# Antibody Fv variants against PurS

PurS is a small subunit of phosphoribosylformylglycinamidine synthase, an enzyme of purine biosynthesis. The site studied here comprised a highly charged helix with a neighbouring strand and loops. Every structure, and every gain, loss or neutral effect, was estimated by computation rather than measured.

Target sequence: MKFKARIEVSLKPGHSDPEGEMTARSLRELNYPVEKVNVSKVYTAIIEAESKAEAKKMVDEMCRRLLANPTKDDYKFEIEELK

Starting Fv: VH: QVQLQQSGPRLVRPSQTLSLTCAISGDSISTSRHYWSWIRQSPSRGLEWLGRTHPGSSGNNDYAVSVKSRITVNPDTSRNQFTLQLNSVTPEDTALYYCAREGDDPGGRLITAFDYWGQGTLVTVSS VL: QSALTQPASVSGSPGQSITISCTGTSSDIGSGGYVNWYQQHPDKAPKVLLYEVSKRLSGVSSRFSGSKSGNTASLTISGLQAEDQADYHCSSWDDDDELVFGGGTKLTVL

Folding the sequences together gives this model.
């Protein structure tokens, strides 16, 4: 079976986000009352697995092995079956 | 070599909070890819998994349904340890408590089996 | 939380083969849940023997083998030795992200 995973990787609170800081500054220069901007990455992955439970384990492993740095990042994901 | 060293009280009164600590050497919880779990064992119920934590999972820990309303498992990256808090204990919580790591295989793949275990802490809940 | 079903005890003589069963449901072992096996000697923490049904970690004897069919996993110990006398536990992850252990099997080597 095929599954679509939407994986969001974001910085933990308190970590520097230069792209977010620059974006917030640019928005203020455009006169929007922006206090803060945080930037996250979203991965959309198509994977094959025998069940949704197996797909969840695989995506969680992908996050822990590669997609997220546990020191700096938080991750979360949602999985749906494709048919 | 990874080692897990447990500490905490061995006697807790009913209705109090059981708190245990698992100190890690040979691995760093802040950079680790592993899940870190608490498991307990009693003669009547055998082994019971209680919950697990991983620092990168947005504080989204997994807990066993039987204790979910009473349990918290927290990483403590500054001390390279993780903790168990189990609230409102009863004599049914009397058990030998272990901390353990979900390991990896020779190819570097993460597995759900526990490859390193703490020494165990026998906790008695009684008046 | 449902426990996986294991026989309470099994016995065998040195040199024989024995098999320990671990039966779950369609929501754990039957749904493709990874089955792990642990050996536990008295007064010691469990030690993993097999992961993902049949895979051995480094240092585990090839006398230990595993299989799965439907909702039942099996651990087979061939060439039984005195030091194999211990408790054996199975575990599986279920569909609700909960880890379930079997009740344990005491193996006696006679």
């Amino acid at each position: 079976m095929k599954f679509k995973a939407r994986i969001e990787v974001s910085l933990k609170p308190g970590h520097s986000d230069p792209e977010g800081e620059m974006t917030a500054r640019s928005l203020r220069e455009l006169n929007y009352p922006v206090e803060k901007v945080n930037v996250s990455k979203v991965y959309t992955a198509i994977i094959e697995a025998e069940s949704k439970a197996e797909a969840k384990k695989m995506v969680d492993e992908m996050c822990r092995r590669l997609l997220a740095n546990p020191t700096k990042d938080d991750y979360k994901f949602e999985i749906e079956e494709l048919k | 070599q990874v080692q897990l060293q447990q500490s905490g009280p061995r006697l807790v009164r009913p209705s109090q909070t059981l708190s245990l600590t698992c100190a890690i050497s040979g691995d760093s919880i802040s950079t680790s890819r592993h899940y870190w779990s608490w498991i307990r064992q009693s003669p009547s119920r055998g082994l019971e998994w209680l919950g697990r934590t991983h620092p990168g999972s947005s504080g989204n820990n997994d807990y066993a349904v039987s204790v979910k309303s009473r349990i918290t498992v927290n990483p403590d990256t500054s001390r390279n340890q993780f903790t168990l808090q189990l609230n409102s204990v009863t004599p049914e919580d009397t058990a030998l408590y272990y901390c353990a790591r979900e390991g990896d295989d020779p190819g570097g793949r993460l597995i759900t089996a526990f490859d390193y275990w703490g020494q165990g802490t026998l906790v008695t809940v009684s008046s | 939380q449902s426990a996986l079903t294991q026989p309470a005890s099994v016995s065998g003589s040195p040199g024989q083969s024995i098999t320990i069963s671990c039966t779950g449901t369609s929501s754990d072992i039957g749904s493709g849940g990874y089955v792990n096996w642990y050996q536990q000697h008295p007064d010691k923490a469990p030690k993993v023997l097999l992961y993902e049904v049949s895979k051995r970690l480094s240092g585990v004897s090839s006398r230990f083998s595993g299989s799965k069919s439907g909702n039942t996993a099996s651990l087979t110990i061939s060439g039984l030795q005195a030091e194999d006398q211990a408790d054996y536990h199975c575990s599986s992850w279920d569909d609700d992200d909960e880890l379930v252990f079997g009740g344990g099997t005491k193996l006696t080597v006679l």

Numbering is sequential along each chain, not by an antibody scheme. Binder residues are labelled VH or VL, and unlabelled residues belong to PurS. Each trial was built on and compared with the best design so far, called the reference.

## Trial 1: VL Ser31Asp/Asp94Thr

VL Ser31, in CDR-L1, hydrogen-bonded through its backbone to Ser51, while VL Asp94, in CDR-L3, had no lasting target contact. The variant was superior by the score and became the reference.

VL Asp31 only grazed Ser51 and VL Thr94 remained unengaged, but VH Arg33 gained a hydrogen bond to the Ala68 backbone. The local contacts did not explain the improvement.

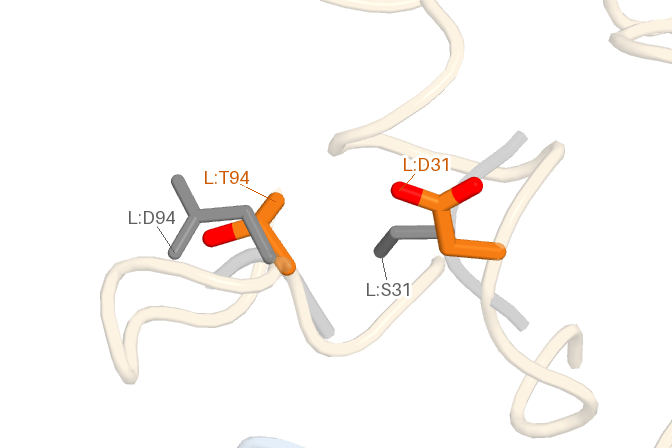
VL Ser31Asp/Asp94Thr, with old side chains gray and new ones orange; target residues, otherwise blue, are too distant to appear. The close-ups each come from a single predicted structure, whose polar contacts are dashed; only those that persist from model to model count as bonds in the text.

## Trial 2: VH Thr31Lys/Leu110Trp

VH Thr31, in CDR-H1, brushed Pro70 and Thr71. VH Leu110, in CDR-H3, lay against Glu61, Arg64 and Arg65, with its backbone bonded to Glu61. The pair was expected to reduce affinity greatly and was dropped.

No reliable binding pose emerged. Tryptophan may have been too bulky for the leucine's place on the helix, although the lysine could also have contributed.

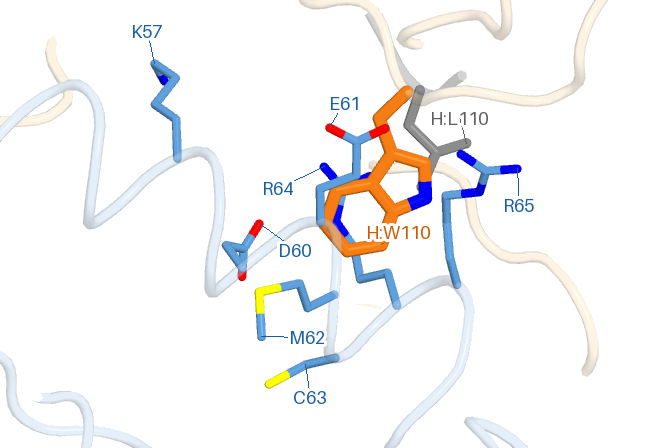
VH Leu110Trp overlaid on the reference pose, near Glu61, Arg64 and Arg65.

## Trial 3: VL Tyr34Phe

VL Tyr34, in CDR-L1, rested against Lys57. Removing its hydroxyl left the score about level, and the reference kept tyrosine.

Phenylalanine contacted Ala53, Glu54 and Lys57. Meanwhile, the VH Arg33 side chain lost its bonds to the Arg64 and Ala68 backbones and approached the like-charged Arg65. The hydroxyl appeared dispensable overall.

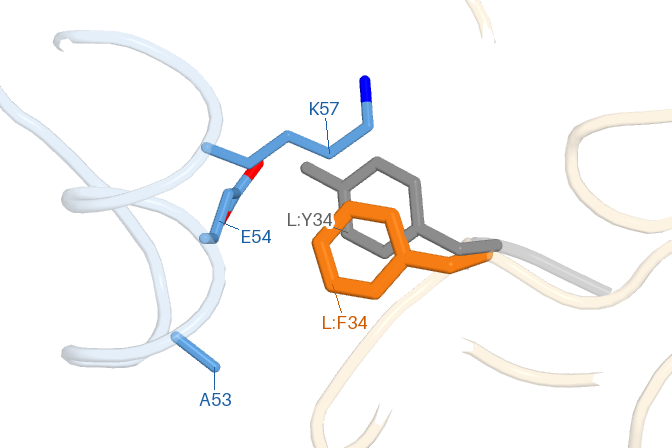
VL Tyr34Phe beside Ala53, Glu54 and Lys57.

## Trial 4: VH Arg109Trp/VL Trp93Pro

VH Arg109, in CDR-H3, formed a salt bridge with Glu61 while lying near Arg65. VL Trp93, in CDR-L3, leaned on Lys57. Far inferior by the score, this variant was set aside.

It could not be placed on PurS with confidence. Losing the salt bridge, or exchanging a broad ring for a backbone-constraining proline, could each have been responsible.

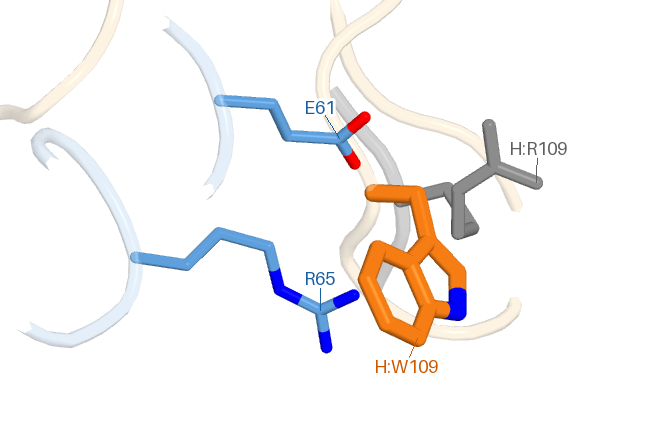
VH Arg109Trp overlaid on the reference pose, with Glu61 and Arg65.

## Trial 5: VH Arg33Tyr/Pro55Asn

VH Arg33, in CDR-H1, lay along Arg64 and Arg65. Its backbone bonded to Arg64, and its side chain to the Arg64 and Ala68 backbones. VH Pro55, in CDR-H2, made a backbone hydrogen bond to Lys12. A large reduction in affinity was expected, so the reference stood.

The binding mode became uncertain. Tyrosine probably could not reproduce arginine's hydrogen bonding, and removing proline may have loosened CDR-H2.

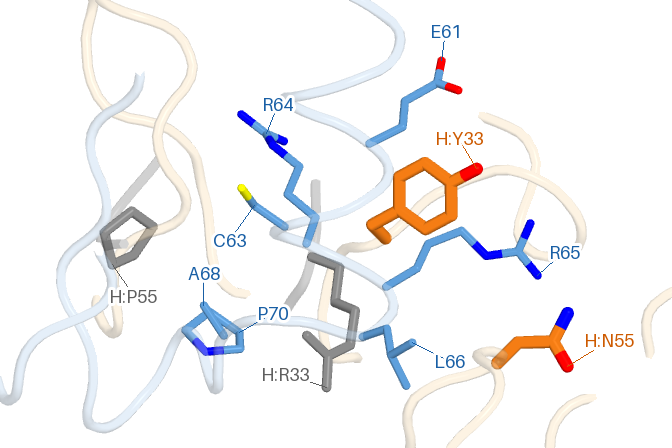
VH Arg33Tyr/Pro55Asn, with target residues including Arg64, Arg65 and Ala68.

## Trial 6: VH Gly107Asp/Thr112Arg

Within CDR-H3, VH Gly107 skimmed Arg65 and VH Thr112 sat against Lys57. By the score, the variant was much inferior, and it was not adopted.

There was no dependable pose to inspect. A long, positive arginine beside Lys57 might have caused crowding and repulsion, but this trial did not separate the replacements.

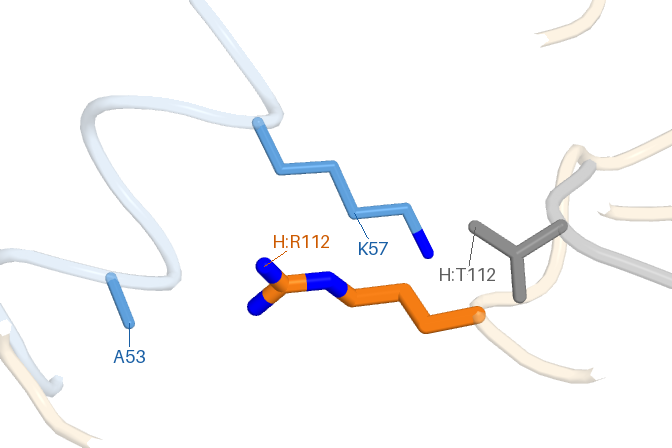
VH Thr112Arg beside Ala53 and Lys57.

## Trial 7: VH Tyr35Lys

VH Tyr35, in CDR-H1, hydrogen-bonded to Asp60 and pressed against both Asp60 and Arg64. The replacement was expected to reduce affinity, and tyrosine stayed.

The modelled complex was uncertain. Although lysine could in principle pair with Asp60, it lacked the flat ring and would have brought positive charge near Arg64, a plausible reason for the loss.

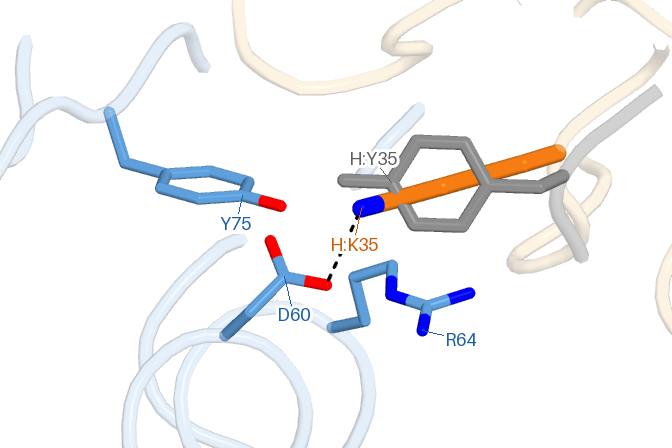
VH Tyr35Lys with Asp60, Arg64 and Tyr75.

## Trial 8: VH Arg33Glu/Thr112Ser

VH Arg33 bonded to the target backbone at Arg64 and Ala68, and VH Thr112 contacted Lys57. The combination proved far inferior by the score and was discarded.

No convincing pose was found. Glutamate might seem suited to Arg64 and Arg65, but its carboxylate cannot donate hydrogen bonds to backbone carbonyls. Serine may also have offered Lys57 less packing surface.

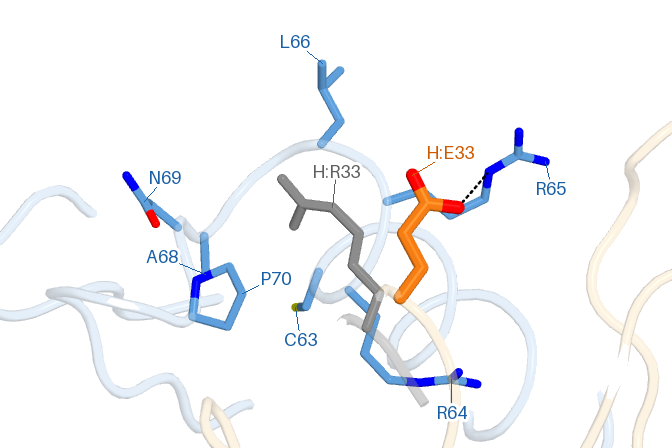
VH Arg33Glu near Arg64, Arg65, Ala68 and Pro70.

## Trial 9: VH Ser58Ile/VL Asp95Tyr

VH Ser58, in CDR-H2, made glancing contact with Asp74 and Tyr75, while VL Asp95, in CDR-L3, met Ala53. These replacements were expected to reduce affinity sharply, and neither was kept.

The Fv's placement was unresolved. Both introduced larger, more hydrophobic side chains, which may have fitted poorly at the site's polar edges.

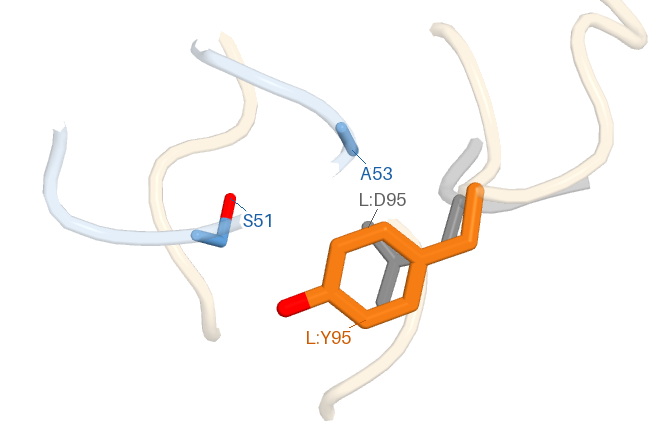
VL Asp95Tyr overlaid on the reference pose, beside Ser51 and Ala53.

## Trial 10: VH His54Tyr

VH His54, in CDR-H2, nestled against Arg64 and Tyr75. Tyrosine was expected to enhance affinity and was carried into the new reference.

Its partners stayed the same. The larger ring probably covered the arginine side chain and the neighbouring aromatic ring more fully.

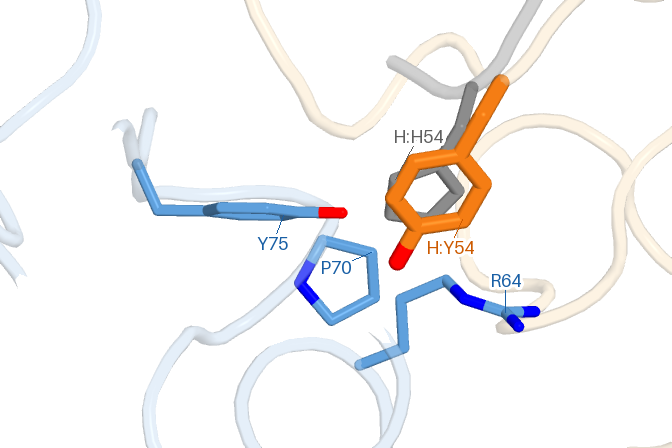
VH His54Tyr with Arg64, Pro70 and Tyr75.

## Trial 11: VH Arg33Leu/VL Asp31Ser

VH Arg33 now touched Pro70 as well as Arg64, Arg65 and Ala68, whereas VL Asp31 only just reached Glu50. The variant was greatly inferior by the score, leaving the reference unchanged.

Its contacts could not be assigned reliably. Losing arginine's side-chain hydrogen bonds seemed the likelier cause, since the starting design had accommodated VL Ser31.

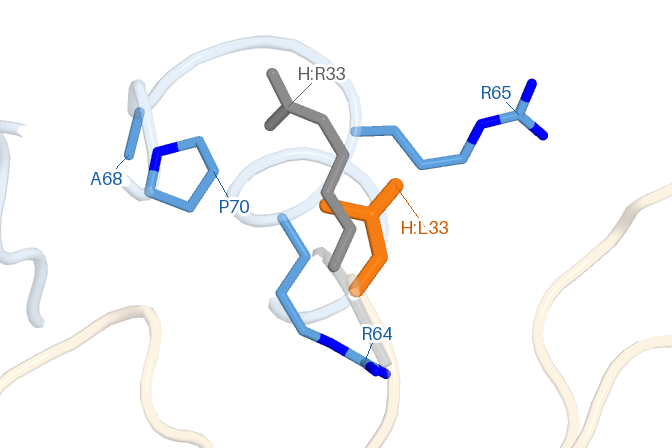
VH Arg33Leu with Arg64, Arg65, Ala68 and Pro70.

## Trial 12: VH Tyr54Met/Arg109Glu

VH Tyr54 lay against Arg64 and Tyr75, and VH Arg109 paired with Glu61. Expected affinity was much reduced, and the variant was rejected.

No trustworthy arrangement resulted. Methionine gave up the ring, while glutamate may have turned attraction to Glu61 into repulsion. Either could have mattered.

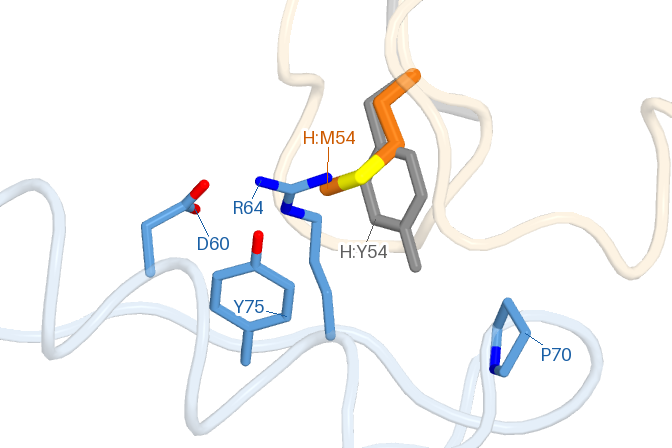
VH Tyr54Met overlaid on the reference pose, with Asp60, Arg64, Pro70 and Tyr75.

## Trial 13: VH Arg33Ile/Tyr54Phe

VH Arg33 and VH Tyr54 both contacted Arg64, with the former also bonding to Ala68 and the latter meeting Tyr75. This pair was far inferior by the score and went no further.

The pose was again doubtful. Because phenylalanine preserved the ring, and every variant lacking VH Arg33 had fared badly, suspicion fell mainly on isoleucine, though it was not tested alone.

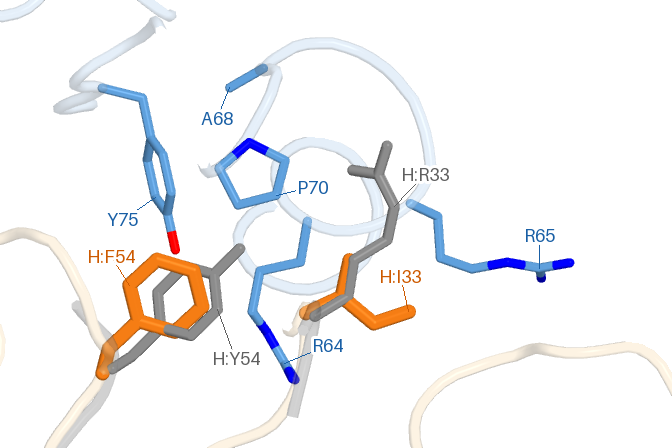
VH Arg33Ile/Tyr54Phe near Arg64, Arg65, Ala68 and Tyr75.

## Trial 14: VH Gly107Asp/VL Tyr34Leu

VH Gly107 lightly touched Arg65, and VL Tyr34 rested on Glu54 and Lys57. Together the replacements were expected to enhance affinity, and both entered the reference.

VH Asp107 still only skimmed Arg65, while VL Leu34 contacted Ala53, Glu54 and Lys57. New hydrogen bonds linked the VH Leu110 backbone to Lys57 and the VL Gly33 backbone to Glu54. Lys57 lost its packing with VL Trp93 and lay near VH Arg109 instead of VH Arg52, and VH Arg33 stopped packing against Arg65.

The new bonds, or negative charge near Arg65, may have helped. The result also pointed to VH Thr112Arg as the likelier problem in trial 6.

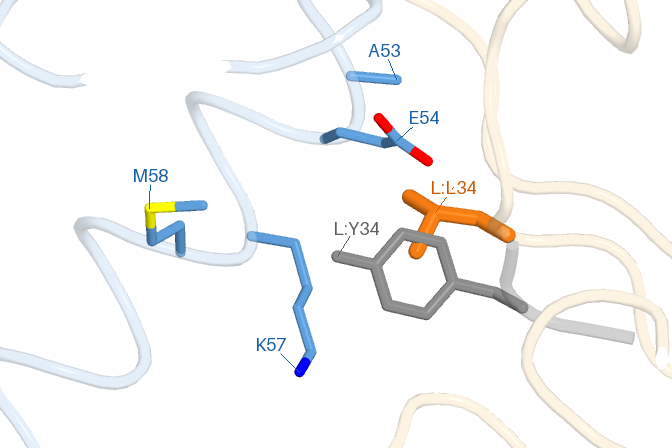
VL Tyr34Leu with Ala53, Glu54, Lys57 and Met58.

## Trial 15: VL Leu34Phe

VL Leu34 lay across Ala53, Glu54 and Lys57. Phenylalanine was roughly equivalent by the score, so leucine remained.

The ring contacted Glu54 and Lys57. The backbone bonds gained in trial 14 disappeared, but the VL Asp31 backbone bonded to Ser51, and VH Arg33 and VL Trp93 recovered their lost packing. These changes may have offset one another.

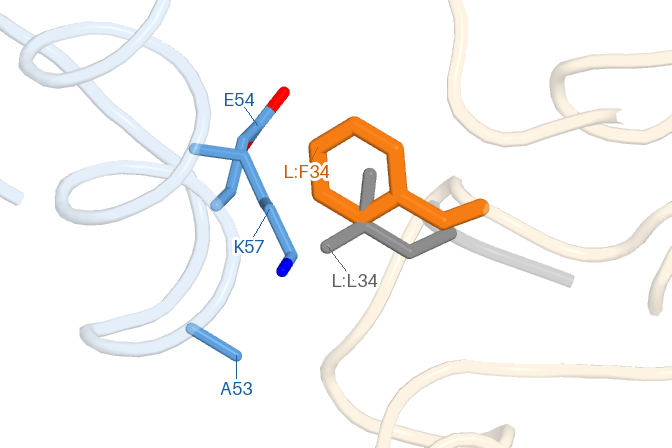
VL Leu34Phe beside Ala53, Glu54 and Lys57.

## VH His54Tyr/Gly107Asp with VL Ser31Asp/Tyr34Leu/Asp94Thr

The trial 14 design was the best overall. It was far superior to the start by the score, and its interface was predicted with moderate confidence.

Final Fv: VH: QVQLQQSGPRLVRPSQTLSLTCAISGDSISTSRHYWSWIRQSPSRGLEWLGRTYPGSSGNNDYAVSVKSRITVNPDTSRNQFTLQLNSVTPEDTALYYCAREGDDPDGRLITAFDYWGQGTLVTVSS VL: QSALTQPASVSGSPGQSITISCTGTSSDIGDGGLVNWYQQHPDKAPKVLLYEVSKRLSGVSSRFSGSKSGNTASLTISGLQAEDQADYHCSSWTDDDELVFGGGTKLTVL

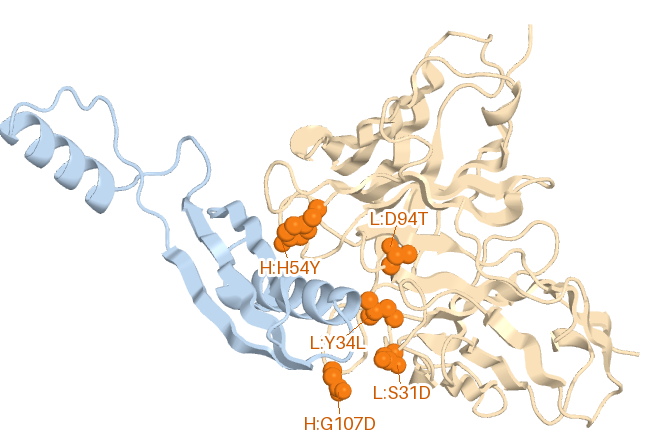
The final complex, with PurS pale blue, the Fv pale orange and side chains that differ from the start as orange spheres.

## What the predictions favored against PurS

The modelled interface centred on Arg64, surrounded by VH Arg33, Tyr35, Tyr54 and Leu110. Single replacements favored tyrosine over lysine at VH 35 and over histidine at VH 54. Paired replacements suggested, less directly, keeping arginine at VH 33 for bonding to the target backbone, arginine at VH 109 for Glu61, leucine at VH 110 and threonine at VH 112.

Beside Lys57, VL 34 accepted leucine, phenylalanine or tyrosine, so packing surface seemed to matter more than a hydroxyl. Acidic residues complemented the helix's lysines in the final model, with VL Glu52 pairing with Lys57 and VL Asp97 with Lys56, though neither was varied.

The predictions disfavored variants that removed VH Arg33 or Arg109, added bulk at VH 110 or 112, or put larger hydrophobic groups at VH 58 and VL 95 together. Matching a nearby charge was not enough when it meant giving up existing packing or hydrogen bonds.